Interviewer: The target is methenyltetrahydrofolate cyclohydrolase from Gammaproteobacteria: MDWHGIQKEVRYLHRELWRKRHSLCPYAGDNPLRLLEPQTIARVLDVQYQELGNLGEQVFSLRGKKFAVAGLVDRQAGRIAVSDGYSDKVKRFTAGHEFGHWVLHPNEVIHRDRPIDGSWLNMPKPAFEKEADFFSACLLLPDNLLKQHFRVRFQTDSRLVFNETAAFHVCSQRAKELVTAQAGSLERELAVARCRSFGGTHFDSLADTFRVSDTAMARRIKELGLIEWP

The starting nanobody is: EVQLVESGGGQVETGGSLRLSCQASGSVSDISITAWFRQRPGKEREFVATILSYSGRTTYGSSVKGRFTISRDNAKSTVYLQMNSLKPEDTAVYYCYARAQLKQSWGQGTQVTVSS

Computed backbone of the complex, before any changes:
């Protein structure tokens, strides 16, 4: 799959959000993260956005678990809706997923989704759902913004070299476990996504700052190669 | 802005073939998605085929899968719909669709008529 085209669509959207920021969100100031609200994004896309208590009785089954409808695209009505029965982080990522369908998948005239938390690990799904997930991740976790916040927190010019000292500062209780974590696992990225202090400095975690799940942030950190294994 | 002009429609007998062309002009380098839709008599516009600019991934409506092929020539800014094994129920106005810079564009449509 070629992800470059999806990143290009998201960059157009980020540019439009920034260009129109003063009319869209007069109190955003210099903080571009404040522009990444579903209602604001919907205005740029010229689509109606709603958060509703009930999106219908359709039930999704996945690995024997049942999920209610959490997201909806309705092109005939010009509308995207998400269930307000989920956490802020799930609602935001689900909304980004539906915006992905809106931008990328014109053949999906009416489409319903389960709650989307940004975790793709070990989950088979159709290619168009993977595309919508990636769109949401890129939309909510802009690479330049994430790198900026990462480098300030972890006091680095580029990547965090995950040696014993870094592991101790990230999570002293699990430092040995993290240093010996299996290559290809998400353990170090999850620890970094949740990290609230490093090198004597305290801060909100990256996951909380971007208002996404720990797993979504961890996967984005891995996608961008921000952690180097010694 | 992107402008789309379809061509290649016409009359053909059942079992025949046609190739539709959709030529794009304007901001063509910004096109992310090109698609074909059709509107059969008395029906709403329906999806036929999609090609994604960034991956080349194609998707087809169930009624045309295996018979129609969407393809793209980037040098000519043209998207094609090769229609084989045509049936009377394929009679419709066929519309080219594109998305560029978050905006949708539609062509004027080209008539395809499949006779018994």
């Amino acid at each position: 799959m070629d992800w470059h085209g999806i990143q290009k669509e998201v960059r157009y959207l980020h540019r439009e959000l920034w260009r129109k920021r003063h009319s869209l969100c007069p109190y955003a100031g210099d903080n571009p993260l404040r522009l990444l609200e579903p209602q604001t994004i919907a205005r740029v896309l010229d689509v109606q956005y709603q958060e509703l208590g009930n999106l219908g009785e359709q039930v999704f089954s996945l690995r024997g678990k049942k999920f209610a409808v959490a997201g909806l695209v309705d092109r005939q009505a010009g509308r995207i809706a998400v269930s307000d029965g989920y956490s802020d982080k799930v609602k935001r990522f689900t909304a980004g997923h539906e915006f992905g369908h809106w931008v990328l998948h014109p053949n999906e005239v009416i489409h319903r989704d389960r709650p989307i938390d940004g975790s793709w690990l070990n989950m088979p799904k159709p290619a168009f759902e993977k595309e919508a997930d990636f769109f949401s991740a890129c939309l909510l976790l802009p690479d330049n913004l994430l790198k900026q916040h990462f480098r300030v927190r972890f006091q680095t010019d580029s990547r965090l070299v995950f040696n014993e000292t870094a592991a101790f500062h990230v999570c002293s209780q699990r430092a040995k476990e993290l240093v010996t974590a299996q290559a290809g696992s998400l353990e170090r990225e999850l620890a970094v996504a949740r990290c609230r202090s490093f090198g004597g400095t305290h801060f909100d975690s990256l996951a909380d700052t971007f208002r996404v799940s720990d797993t979504a942030m961890a996967r984005r950190i891995k996608e961008l190669g921000l952690i180097e294994w010694p | 802005e992107v402008q789309l002009v379809e061509s290649g429609g016409g009359q053909v007998e059942t079992g025949g073939s046609l190739r539709l062309s959709c030529q794009a002009s304007g901001s063509v380098s910004d096109i992310s998605i090109t698609a074909w839709f059709r509107q059969r008599p008395g029906k709403e516009r329906e999806f036929v085929a999609t090609i994604l600019s960034y991956s080349g991934r194609t998707t087809y409506g169930s009624s045309v899968k295996g018979r129609f092929t969407i393809s793209r020539d980037n040098a000519k800014s043209t998207v094609y719909l090769q229609m084989n094994s045509l049936k009377p129920e394929d009679t419709a106005v066929y519309y080219c669709y594109a998305r560029a810079q978050l905006k949708q564009s539609w062509g004027q449509g080209t008539q395809v008529t499949v006779s018994s």

Designer: All structures and binding effects here are inferred by computation, not measured.

Interviewer: Numbering each chain sequentially, what comes of the binder mutations D to I at position 30, R to Y at 57 and T to L at 59?

Designer: D30 hydrogen-bonds to target Y12, R57 forms a salt bridge with target E131, and T59 grazes target N107. The mutant ranks lower than the start, with no reliable pose. Losing the two polar interactions may be responsible.

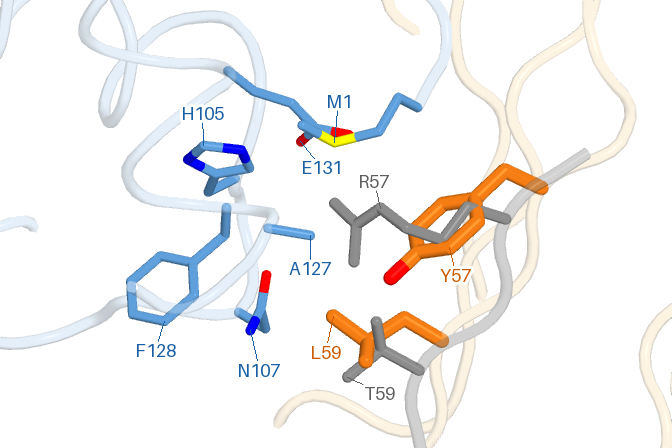
R to Y at 57 and T to L at 59 near target E131 and N107, with old side chains gray, new ones orange and target residues blue. Throughout, dashed lines are the polar contacts of just the one model drawn; some don't hold up in repeat predictions, and the text doesn't count them.

Interviewer: What about D to L at position 30, S to R at 32 and Q to I at 101?

Designer: D30 and Q101 meet target Y12, while S32 hydrogen-bonds to target E9. Predicted affinity is far lower, and the placement is uncertain. Arginine could complement E9 in charge, but may be too long for serine's space.

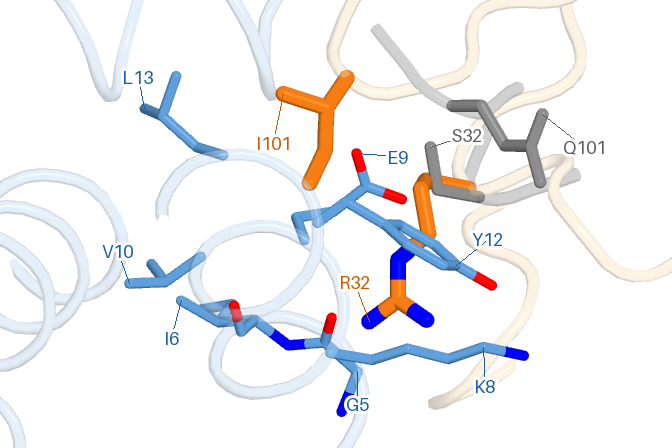
Q to I at 101 and S to R at 32, overlaid on the earlier pose near target E9 and Y12.

Interviewer: And Y to R at position 54 with R to F at 57?

Designer: In CDR2, Y54 rests against target G5, I6 and L104, and R57 pairs with target E131. These mutations are expected to reduce affinity. No dependable pose emerges, though sacrificing both ring packing and a charge pair is a plausible cause.

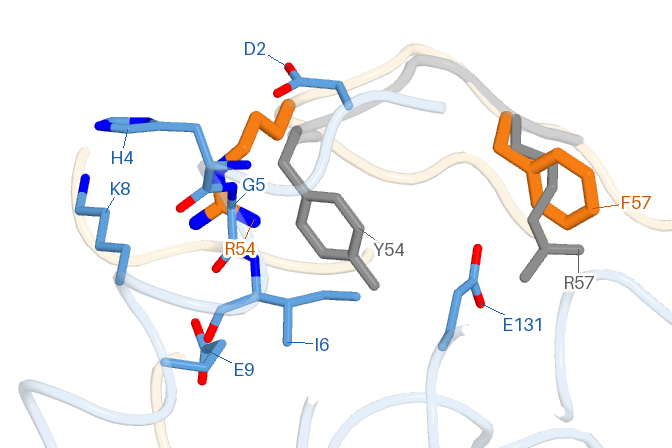
Y to R at 54 and R to F at 57, overlaid on the earlier pose near target G5, I6 and E131.

Interviewer: How do L to F at position 52 and Y to N at 97 fare?

Designer: L52 brushes target L104 and E131, and Y97 lies against target P106. The ranking is about the same, so the start remains the current lead. F52 packs against target L104, while P106 loses binder residues 97 and 33 but gains F47. The gains and losses may cancel.

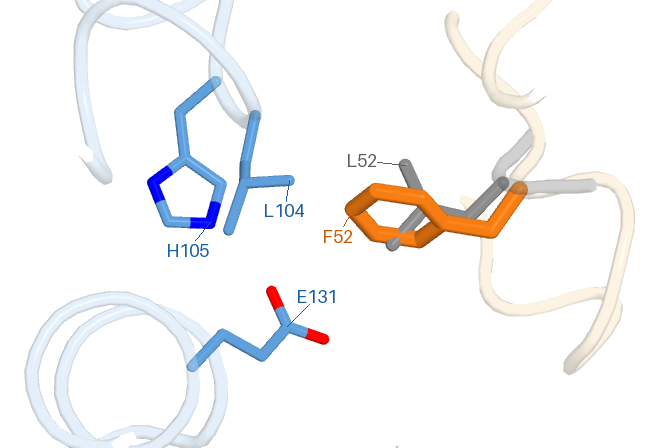
L to F at 52 beside target L104, H105 and E131.

Interviewer: What happens with Q to A at position 101 and Q to W at 104?

Designer: In CDR3, Q101 leans on target Y12, and Q104 has no stable partner. This mutant ranks far higher and becomes the current lead. Binder W104 packs against target W102 and P106 and hydrogen-bonds to the W102 backbone, while A101 only skims Y12. Binder A35, F37 and Y97 gain contacts with target P106, V109 and R75, respectively, although CDR1 loses hydrogen bonds to target K8 and Y12. Tryptophan's broad ring and NH donor probably suit this patch, but the two mutations are not separated here.

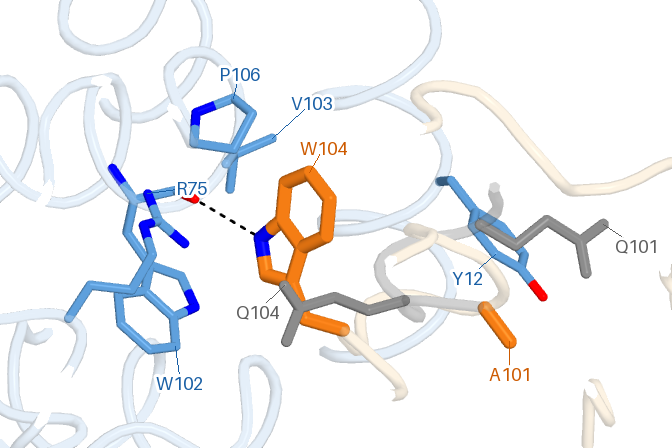
Q to W at 104 and Q to A at 101 with target Y12, W102 and P106.

Interviewer: Then L to P at position 52 and W to Q at 104?

Designer: L52 now has no lasting contact, while W104 holds target W102 and P106. Predicted affinity is lower. Neither new residue engages the target, and the recent gains at binder 35, 37 and 97 vanish as some earlier contacts return. That supports a role for tryptophan, though proline may also disturb CDR2.

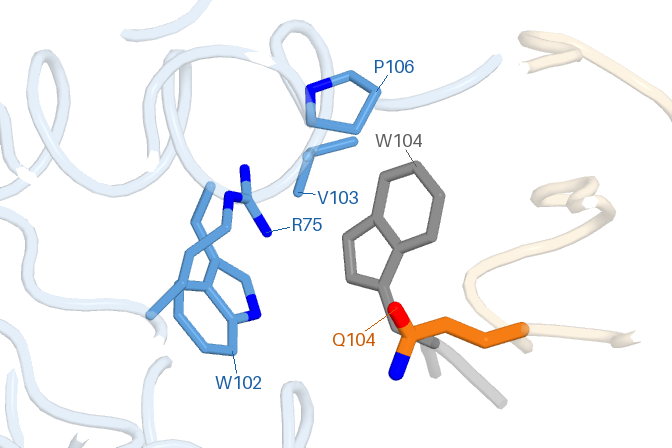
W to Q at 104 near target R75, W102 and P106.

Interviewer: What of Y to W at position 97 and A to F at 101?

Designer: Y97 hydrogen-bonds to target R75 and packs against it and P106; A101 just reaches target Y12. The mutant ranks far lower and cannot be placed with confidence. Both side chains grow, so crowding is possible, and the tyrosine hydroxyl is gone.

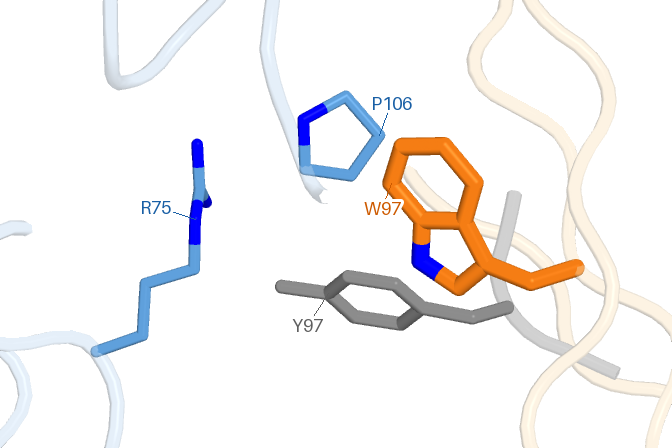
Y to W at 97 beside target R75 and P106.

Interviewer: How about I to N at position 33, T to E at 34 and L to R at 52?

Designer: I33 touches target L104 and P106, while the other two lack steady partners. The combination is expected to enhance affinity and becomes the current lead. N33 and R52 both hydrogen-bond to the target L104 backbone, and R52 also bonds to target H105 and pairs with E131. Binder T50 joins N33 against P106; E34 makes no regular contact. The likely benefit is polar side chains satisfying exposed backbone and charge where a target helix ends.

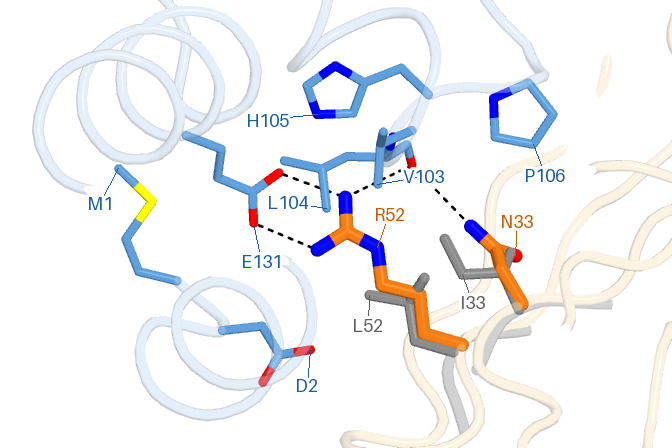
I to N at 33 and L to R at 52 with target L104, H105, P106 and E131.

Interviewer: And N to F at position 33 with W to I at 104?

Designer: N33 bonds to the backbone of target L104, and binder W104 to that of target W102; both touch P106. Predicted affinity is far lower. F33 packs against L104 and P106, but I104 finds no partner, the pose shifts, and binder A35, F37 and T50 lose contacts. Hydrophobic bulk apparently cannot replace the original fit and hydrogen bonds.

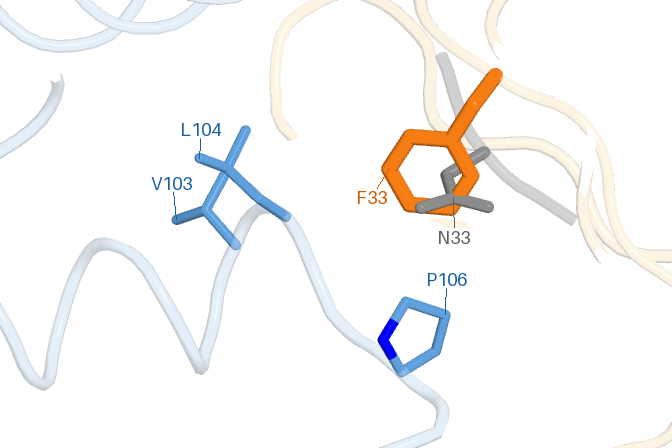
N to F at 33 near target V103, L104 and P106.

Interviewer: What follows from R to I at position 57 and W to M at 104?

Designer: R57 touches target M1 and pairs with E131, while W104 sits against target W102 and P106. This ranks far lower. I57 keeps only M1, and M104 scarcely reaches target R75 and W102. Binder A35, F37 and T50 again lose contacts, though R52 gains a salt bridge to target D2. Flexible methionine seems a poor substitute for a flat ring, and losing R57's charge may add to the cost.

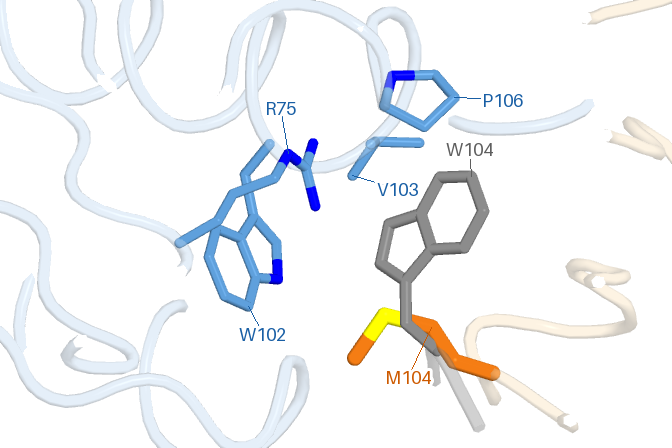
W to M at 104 with target R75, W102 and P106.

Interviewer: What about N to Y at position 33 and R to L at 57?

Designer: N33 bonds to the target L104 backbone, and R57 meets target M1 and E131. The pair is expected to reduce affinity. Y33 lies against target E9, V103 and L104 without that bond, L57 has no stable contact, and binder A35 leaves target P106. The new packing probably fails to repay the polar losses.

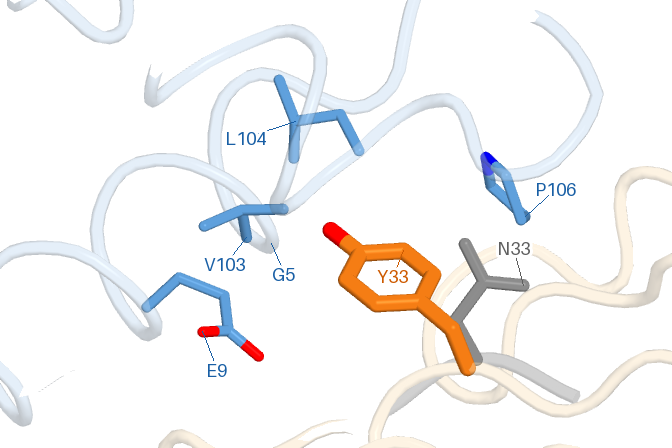
N to Y at 33 beside target E9, V103 and L104.

Interviewer: How do S to A at position 32 and L to T at 102 compare?

Designer: S32 hydrogen-bonds to target E9, and binder L102 nestles against target Y12, L13 and E16. The mutant ranks lower. A32 hardly touches E9, while T102 retains Y12 and L13 and bonds to the target V44 backbone. Elsewhere, binder R99 gains a hydrogen bond to the target backbone and R52 loses one. The missing serine hydroxyl or leucine's lost bulk could explain the decline.

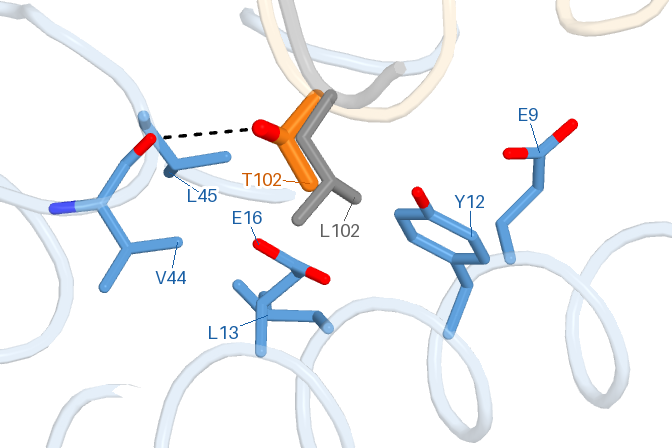
L to T at 102 among target Y12, L13 and V44.

Interviewer: And S to I at position 32 with L to W at 102?

Designer: Again, serine meets target E9, and leucine meets target Y12, L13 and E16. Predicted affinity is far lower, with no trustworthy pose. Either site may lack room for a larger side chain, and isoleucine cannot replace serine's hydrogen bond.

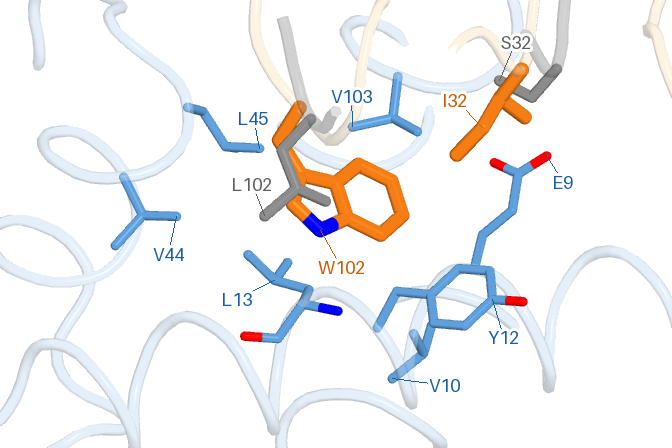
L to W at 102 and S to I at 32 near target E9, Y12 and L13.

Interviewer: What comes of N to D at position 33, Y to W at 97 and R to A at 99?

Designer: N33 bonds to target L104, Y97 bonds to target R75, and R99 pairs with target E9 while touching V103. This mutant ranks far lower. Its pose is unresolved, so contacts cannot explain why, although both mutants carrying W97 fare poorly.

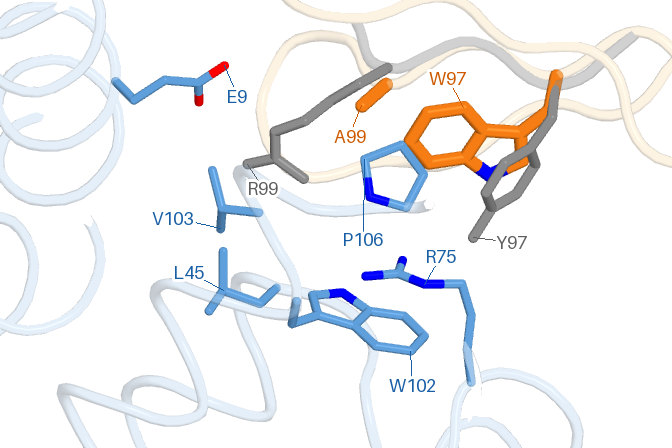
R to A at 99 and Y to W at 97, overlaid on the earlier pose near target E9, R75 and V103.

Interviewer: How about D to W at position 30 and R to L at 99?

Designer: D30 only grazes target Y12, and R99 contacts target V103 and forms the E9 salt bridge. Predicted affinity is higher, making this the current lead. W30 spreads across target K8, E9 and Y12, L99 keeps V103, and binder N33 gains a bond to the V103 backbone. Binder R52 gives up its links to target L104 and E131 and pairs with D2. Plausibly, tryptophan covers the helix face while leucine suits the nonpolar valine, but neither earns the credit alone.

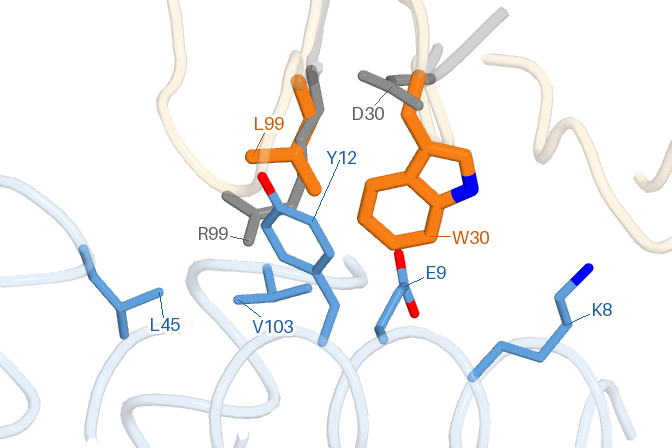
R to L at 99 and D to W at 30 with target K8, E9, Y12 and V103.

Interviewer: And Y to N at position 54, L to F at 99 and K to R at 103?

Designer: Y54 covers target G5, K8 and E9, L99 touches target V103, and K103 meets target D46 near the like-charged K20. Predicted affinity is essentially unchanged, so the current lead stays. R103 forms a salt bridge with D46 and F99 keeps V103, but N54 merely brushes target D2 and G5. The new charge pair may offset the lost packing.

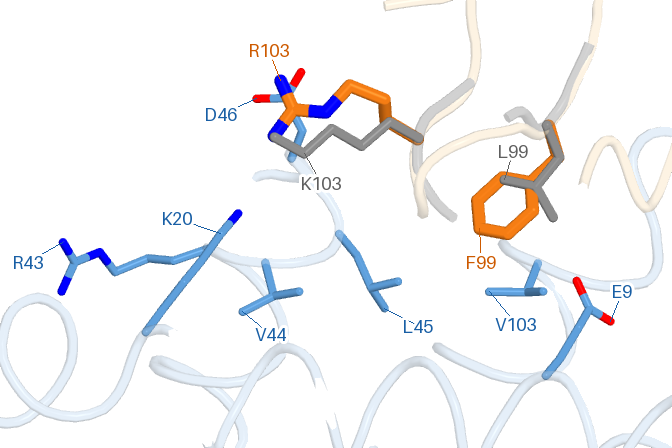
K to R at 103 and L to F at 99 near target K20, D46 and V103.

Interviewer: Which design is best overall?

Designer: It carries W30, N33, E34, R52, L99, A101 and W104, and ranks far higher than the start, with a confidently predicted interface: EVQLVESGGGQVETGGSLRLSCQASGSVSWISNEAWFRQRPGKEREFVATIRSYSGRTTYGSSVKGRFTISRDNAKSTVYLQMNSLKPEDTAVYYCYALAALKWSWGQGTQVTVSS

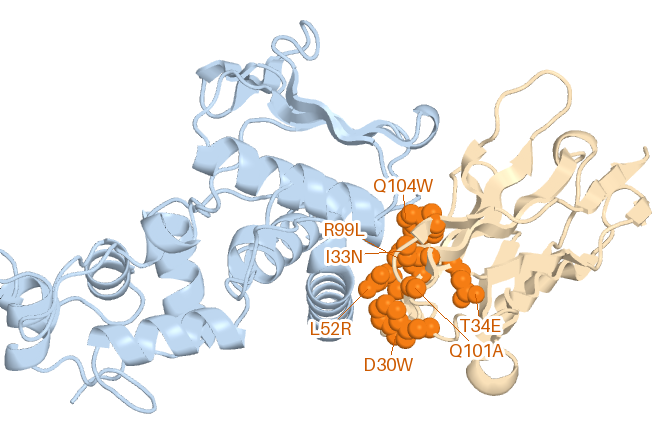
The whole final complex, with the target pale blue, the binder pale orange and side chains that differ from the start as orange spheres.

Interviewer: What does this target want from a binder?

Designer: The predictions favor tryptophan at binder 104 against target W102 and P106, with tyrosine at 97 bonding to target R75 and binder A35, F37, F47 and T50 surrounding P106. Along the target helix bearing E9 and Y12, they favor a broad aromatic at 30, a small hydrogen-bonding serine at 32 and leucine at 102. Asparagine at 33 suits the target backbone at V103 and L104, leucine at 99 suits the V103 side chain, and arginines at 52 and 57 complement target D2, E9 and E131.

Because the mutations come in groups, each preference is an inference. The predictions argue against replacing binder W104 or R57, putting tryptophan at 97 or 102, adding bulk at 32, or trading N33 for an aromatic ring.